Client: The target is a DUF982 domain-containing protein from the Rhizobium/Agrobacterium group: MHPNEIPKPTEIEWQPVMVTFPDGRVHKICGPLEAFEVLSCEPEDKLYLNAKLCCRLAMERKMSADKARLAFIAATLERMLKVV

The starting antibody Fv, numbered sequentially along each chain, is: VH: QVQLQQSDAELVKPGASVKISCKASGYTFEFQLMHWVKQKPEQGLEWIGYIAPQYGYTKYNEKFKGKATLTADKSSSTAYMQLNSLTSEDSAVYFCKMEMRDYWGQGTTLTVSS VL: DIVMTQSQKFMSTSLGNRVSVTCKASQNAFRLVAWFQQKPGQSPKTLIYSASTRYSGVPDRFTGSGSGTDFTLTINNVQSEDLAEYFCQQDLSSSLTFGGGTKLEIK

Computed backbone of the complex, before any changes:
Amino acid sequence: MHPNEIPKPTEIEWQPVMVTFPDGRVHKICGPLEAFEVLSCEPEDKLYLNAKLCCRLAMERKMSADKARLAFIAATLERMLKVV
Amino acid sequence: QVQLQQSDAELVKPGASVKISCKASGYTFEFQLMHWVKQKPEQGLEWIGYIAPQYGYTKYNEKFKGKATLTADKSSSTAYMQLNSLTSEDSAVYFCKMEMRDYWGQGTTLTVSS
Amino acid sequence: DIVMTQSQKFMSTSLGNRVSVTCKASQNAFRLVAWFQQKPGQSPKTLIYSASTRYSGVPDRFTGSGSGTDFTLTINNVQSEDLAEYFCQQDLSSSLTFGGGTKLEIK
């Protein structure tokens, strides 16, 4: 990142999270935008909805990227793409 | 299914205030943004602001700061928008809209008339 | 703010024809664009989200395409009930912005 540049909402990054879907595909998720897009393609439940909200709030800079990352991890670990 | 039920139409005088409600039926109320949108006849849609009920965060379109106040009650799954110091320019249909599911309320018509 | 522009305010067509409504974003919106239909006196109804995913209950004749800055809603085999105004919306920013709308008239 350039010394005098604040990242745009779409450029916010976190320590990468590796997500394996039931079809065997692996995604490397590096920030809240990518996480939001992945969650938008999945069945909705409370953990997924909260993770989407946290990613949205991180992009709005109302929540830290670290907190959003933890919410995303919780959603992916609990679900691992199981559907109710 | 999630449904959004808004309060009834309002006819008010200039200078008054109104509080429009939007009740969500469903378990997802607190885990998303609830948006409010204004539509005047023959005009497009104009975003007013949102509230995130889970965390109490709000954001407003600068045009509506001071005009609109957004609140929510998680226990009743109801979002509220208060509009102050009403003028004829505030006459419009106001919608609530859930972000994650893109559900729209049925609209609340506000008529400001002397 | 992300400005969404629908360059055509009005469009006219005949039953059975194919029409395309276009929308341009002022910056990369990725695939985070939705399309709504609004009939006179009614609230908007979602047709398409994530650029190309049809909402539940939406007829197959409605298709969405595009990514980045250029997005298209295509209506195949236009029916009389498709008389409405069509809006795009960006979903990238929670400060929502909408296209100005395109009114579809059916001859």

Consultant: Every structure and outcome here comes from a computer prediction, not from a laboratory measurement.

Client: What does light S94K do?

Consultant: Predicted affinity is much lower. In the parent, light Ser94 in CDR-L3 hydrogen-bonds to target Arg56 and, through its backbone, to Glu60. The mutant cannot be placed reliably. A long, positive lysine may crowd this spot and repel Arg56.

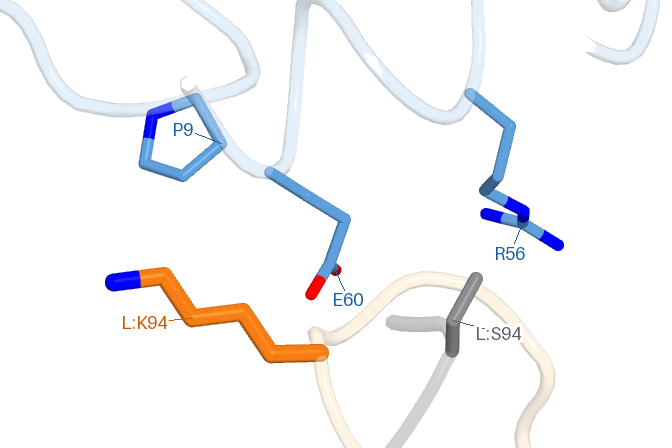
Light S94K overlaid on the parent's pose near target Pro9, Arg56 and Glu60, with the old side chain gray, the new one orange and the target blue. Here and below, any dashes link polar atoms that lie close in one sampled model; only those that persist from model to model count as bonds in the text.

Client: And heavy Y57D with light L92Y?

Consultant: The pair is predicted to impair binding severely. Heavy Tyr57 normally lies against target Leu57 and Lys62, while light Leu92 meets Thr10 and makes a backbone hydrogen bond to Arg56. The mutant's pose is uncertain, so either the lost ring or the added bulk could be responsible.

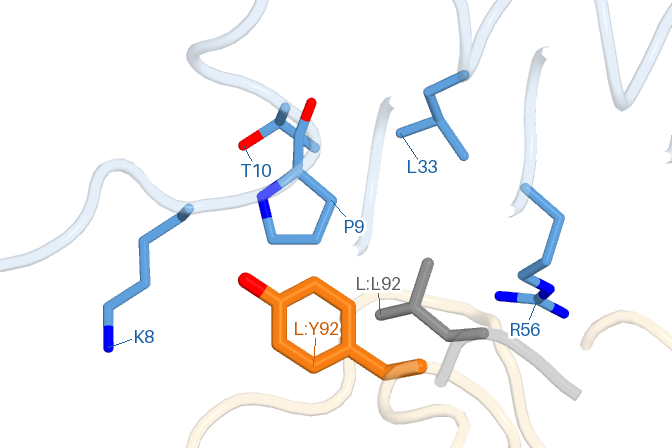
Light L92Y with target Thr10, Leu33 and Arg56.

Client: What about heavy Y57R with light S93G/S94R?

Consultant: Predicted affinity is far lower, and no dependable pose emerges. Light Ser93 only grazes the target, but heavy Tyr57 and light Ser94 both supply hydrogen bonds. Arginines near target Lys62 and Arg56 could cause repulsion, though the mutations cannot be judged separately.

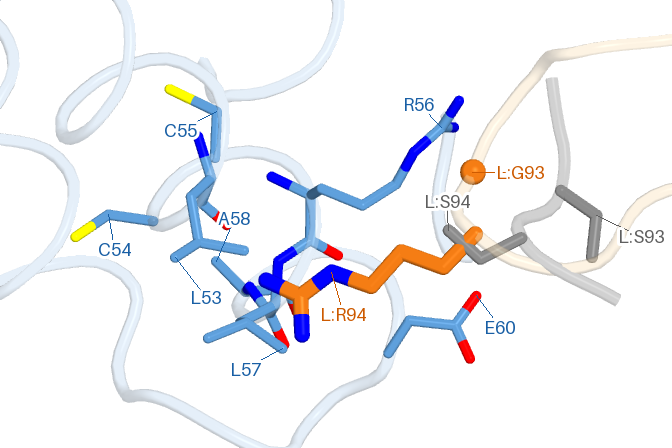
Light S93G/S94R overlaid on the parent's pose near target Arg56, Leu57 and Glu60.

Client: How does heavy Q32N/L33Y/E99N fare?

Consultant: It is predicted to impair binding greatly. In the parent, heavy Gln32 brushes target Leu53, heavy Leu33 packs against it, and heavy Glu99 forms a salt bridge with Arg56. Asparagine cannot replace that charge and tyrosine may not fit, but without a trustworthy pose these remain guesses.

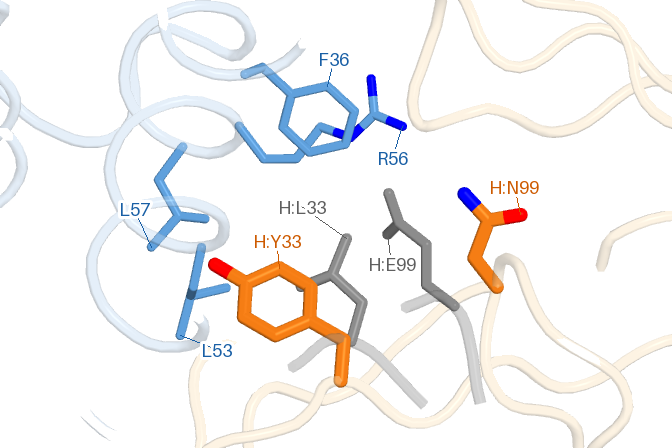
Heavy L33Y/E99N overlaid on the parent's pose near target Leu53 and Arg56.

Client: What happens with heavy Y27W?

Consultant: Predicted affinity is higher, and this mutant becomes the parent. In CDR-H1, tyrosine rests on target Lys46, whereas tryptophan also covers Asp45 and Leu49. The broader ring probably buries more surface. Elsewhere, heavy Met100 gains packing against Arg56, and heavy Tyr55 loses its hydrogen bond to Asn50.

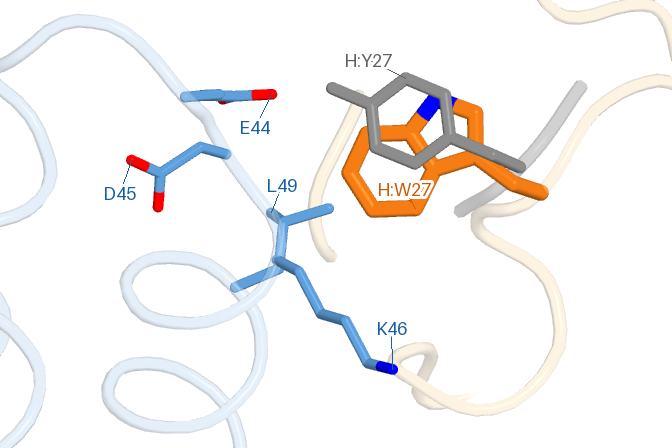
Heavy Y27W with target Asp45, Lys46 and Leu49.

Client: And heavy L33S with light L92I?

Consultant: Together they are predicted to impair binding. Light Ile92 keeps leucine's contacts and adds target Leu33. Heavy Ser33, however, hardly reaches target Leu53, where leucine lay against both Leu53 and Arg56, and heavy Met100 loses those partners too. Lost hydrophobic packing plausibly outweighs the polar contacts gained elsewhere, although neither mutation appears alone.

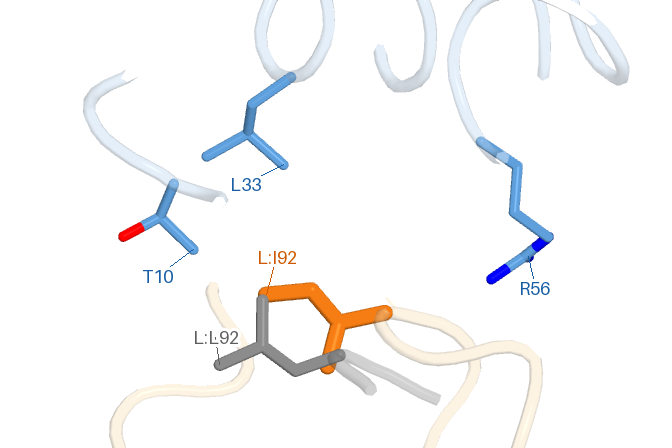
Light L92I with target Thr10, Leu33 and Arg56.

Client: What about light F30Y/S94Y?

Consultant: Predicted affinity is lower. Light Tyr30 preserves the packing on target Thr10 and Leu33 and adds a hydrogen bond to Thr10. Light Tyr94 leans on Pro9 and Glu60 but gives up serine's hydrogen bonds. That loss is the likelier cause, consistent with the other large replacements at 94.

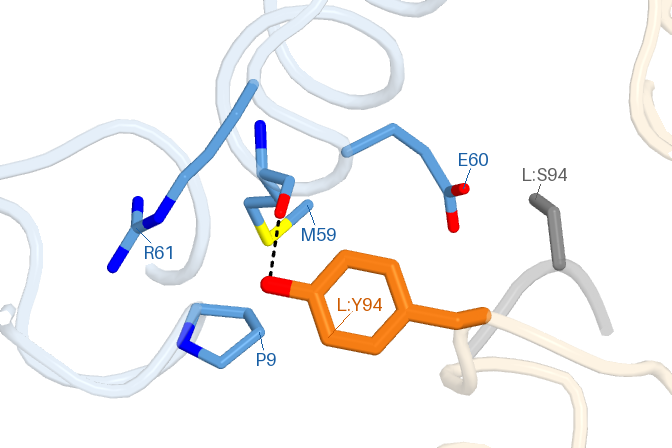
Light S94Y near target Pro9 and Glu60, with the parent overlaid on the mutant's pose.

Client: Does heavy T58V matter?

Consultant: Predicted affinity is essentially unchanged, so the parent stays. Threonine and valine both just skim target Lys62 from CDR-H2, suggesting that the hydroxyl contributes little.

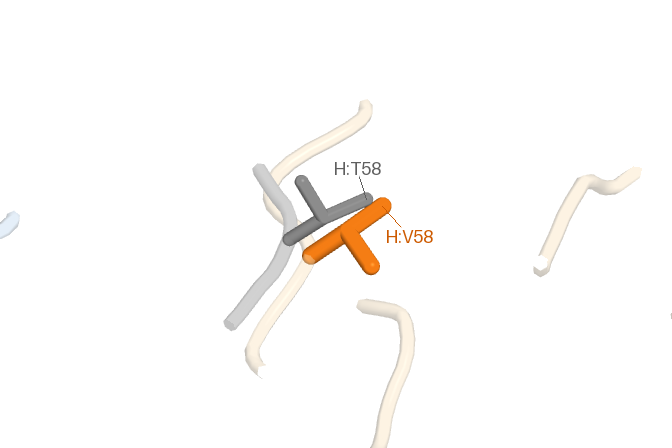
Heavy T58V, with no target residue near enough to show.

Client: And light F30W?

Consultant: It makes little difference to predicted binding and is not kept. Tryptophan retains phenylalanine's contacts with target Thr10 and Leu33 and reaches Glu37, while heavy Met100 loses Phe36. Extra ring area here seems to bring no net benefit.

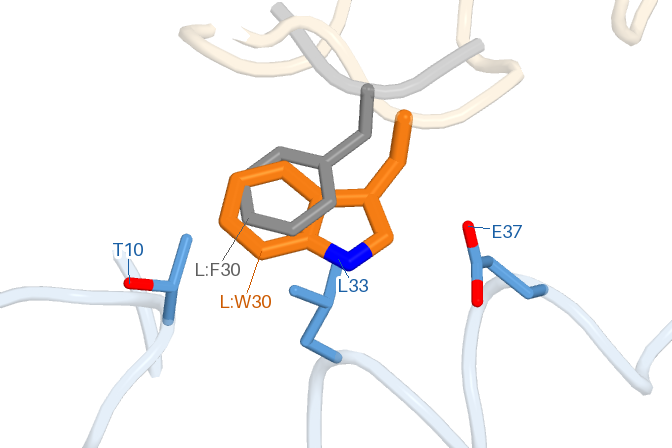
Light F30W with target Thr10, Leu33 and Glu37.

Client: What does heavy Y50M do?

Consultant: Predicted affinity stays about level, so tyrosine remains. It only brushes target Glu60 and Lys62 in this parent, and methionine makes no lasting contact. There is apparently little to lose, and heavy Tyr57 picks up a hydrogen bond to Glu60.

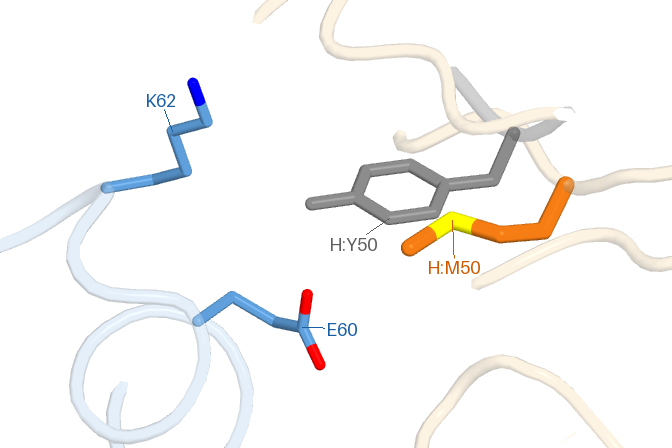
Heavy Y50M with target Glu60 and Lys62.

Client: How about light F30R/T53N/D91G?

Consultant: This is predicted to improve binding, and all three mutations carry forward. Light Arg30 in CDR-L1 leaves target Thr10, stays against Leu33 and forms a salt bridge with Glu37. Light Asn53 edges up to Cys41, where threonine had no stable contact, and light Gly91 keeps aspartate's backbone hydrogen bond to Arg56. Heavy Tyr50 also gains a hydrogen bond to Glu60. The new charge pair is an appealing explanation, but the credit belongs to the set.

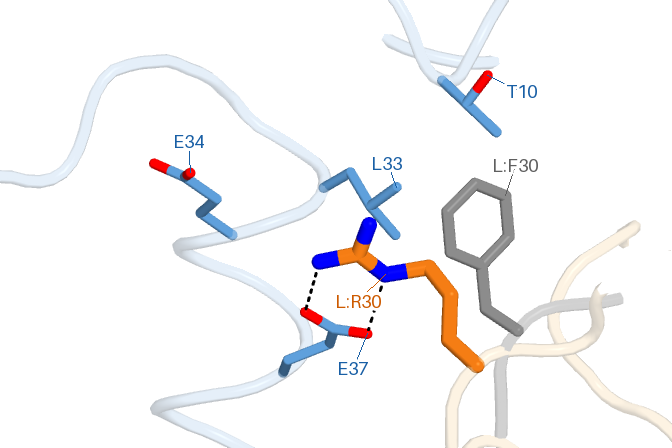
Light F30R with target Thr10, Leu33 and Glu37.

Client: And heavy T58K?

Consultant: Predicted affinity holds roughly steady, and the parent is retained. Lysine, like threonine, scarcely meets target Lys62. With valine also tolerated, this side chain probably has little role at the interface.

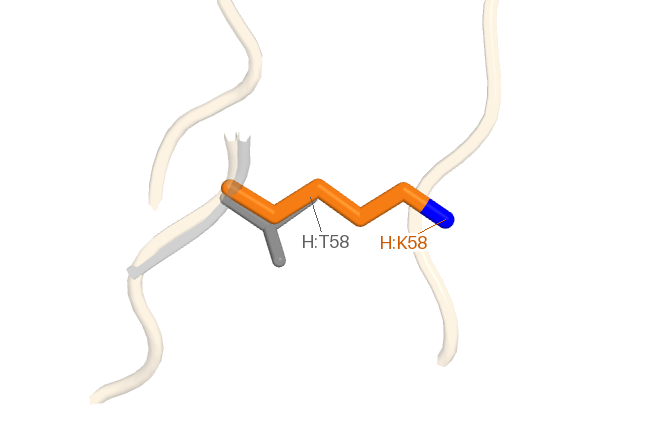
Heavy T58K, with no target residue within drawing range.

Client: What comes of heavy Q32N with light A29V?

Consultant: Predicted affinity is higher, making this the new parent. Their own contacts do not explain it: heavy 32 still only grazes target Leu53, and light 29 has no consistent contact before or after. The effect may be indirect, through loop shape. Heavy Arg101 moves its salt bridge from target Glu44 to Glu42, and light Ser56 gains a hydrogen bond to Glu42.

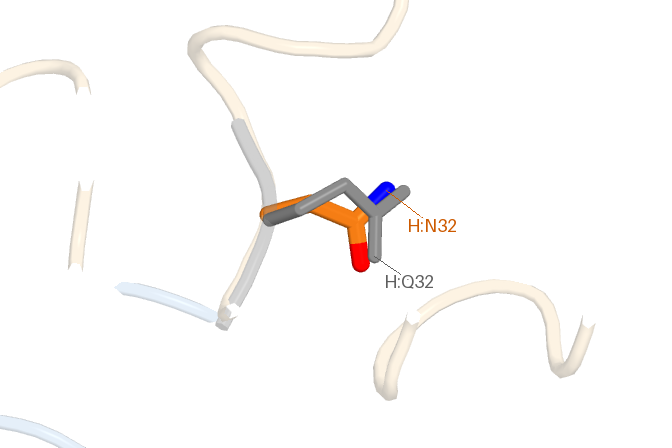
Heavy Q32N, with no target residue close enough to appear.

Client: What about heavy W27E?

Consultant: It is predicted to impair binding, so tryptophan stays. Glutamate forms a salt bridge with target Lys46 but surrenders the ring's packing across Glu44, Asp45, Lys46 and Leu49. Heavy Arg101 and light Ser56 also lose their bonds to Glu42. Broad coverage seems worth more here than a charge pair, especially with acidic target residues nearby.

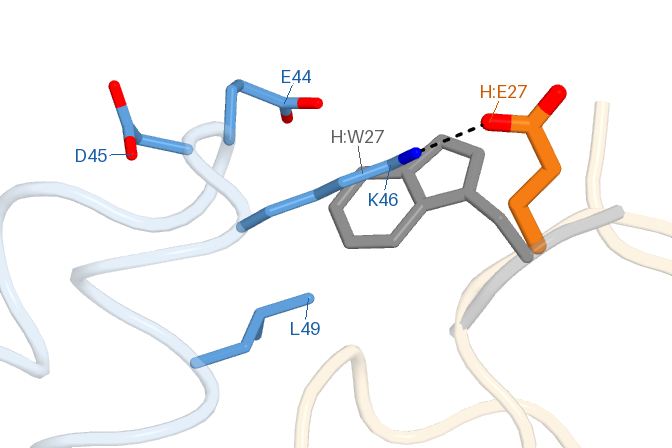
Heavy W27E with target Glu44, Asp45, Lys46 and Leu49.

Client: And heavy Y57D with light R30F?

Consultant: Predicted affinity is lower. Heavy Asp57 barely reaches target Leu57 and Lys62, losing tyrosine's packing and its hydrogen bond to the Lys62 backbone. Light Phe30 regains Thr10 but forfeits the Glu37 salt bridge. Either loss could matter, and neither mutation is kept.

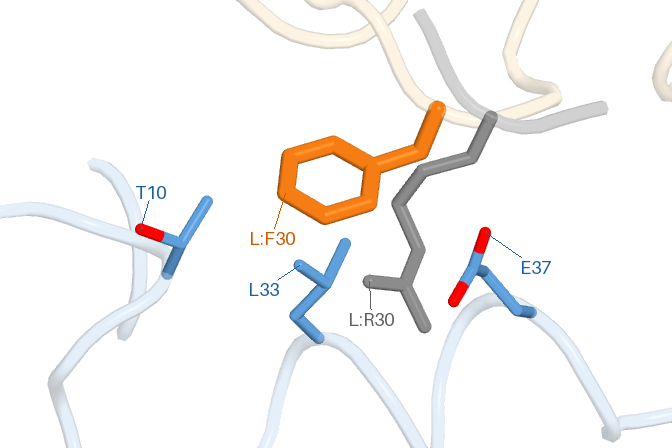
Light R30F with target Thr10, Leu33 and Glu37.

Client: Which design comes out best overall?

Consultant: The one combining heavy Y27W/Q32N with light A29V/F30R/T53N/D91G. Its predicted affinity is much higher than the starting antibody's, and its interface is modelled with confidence. Its sequence is: VH: QVQLQQSDAELVKPGASVKISCKASGWTFEFNLMHWVKQKPEQGLEWIGYIAPQYGYTKYNEKFKGKATLTADKSSSTAYMQLNSLTSEDSAVYFCKMEMRDYWGQGTTLTVSS VL: DIVMTQSQKFMSTSLGNRVSVTCKASQNVRRLVAWFQQKPGQSPKTLIYSASNRYSGVPDRFTGSGSGTDFTLTINNVQSEDLAEYFCQQGLSSSLTFGGGTKLEIK

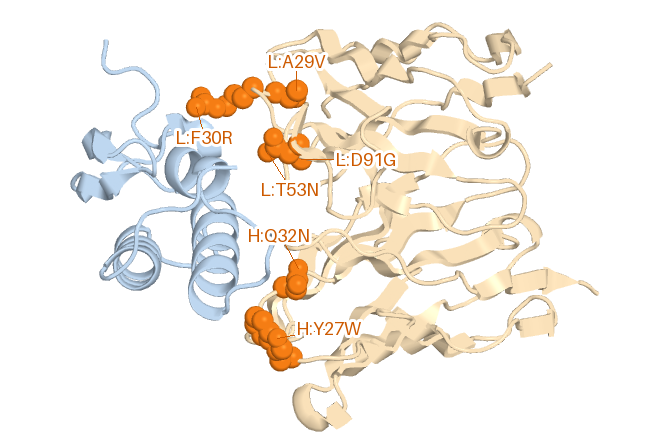
The whole final complex, with the target pale blue, the binder pale orange and side chains that differ from the start as orange spheres.

Client: So what does this target want from a binder?

Consultant: The predictions favor hydrophobic cover along the target's helical surface. A broad ring at heavy 27 spans target Glu44 to Lys46 and Leu49, the clearest gain from a single mutation. Heavy Phe31 also covers Leu49, heavy Leu33 and Met100 meet Leu53, and heavy Tyr55 and Tyr57 lie against Leu57.

They also favor matching charges around that core: heavy Glu99 with target Arg56, heavy Lys59 with Glu60, heavy Arg101 with Glu42, and light Arg30 with Glu37, though none is tested alone. Light 94 appears to need a small hydrogen-bonding side chain beside Arg56 and Glu60, while heavy 58 is tolerant.

The predictions argue against lysine at light 94 and glutamate at heavy 27. On the weaker evidence of combined mutations, they also disfavor other large residues at light 94, charged ones at heavy 57, serine or tyrosine at heavy 33, and removing the charge at heavy 99.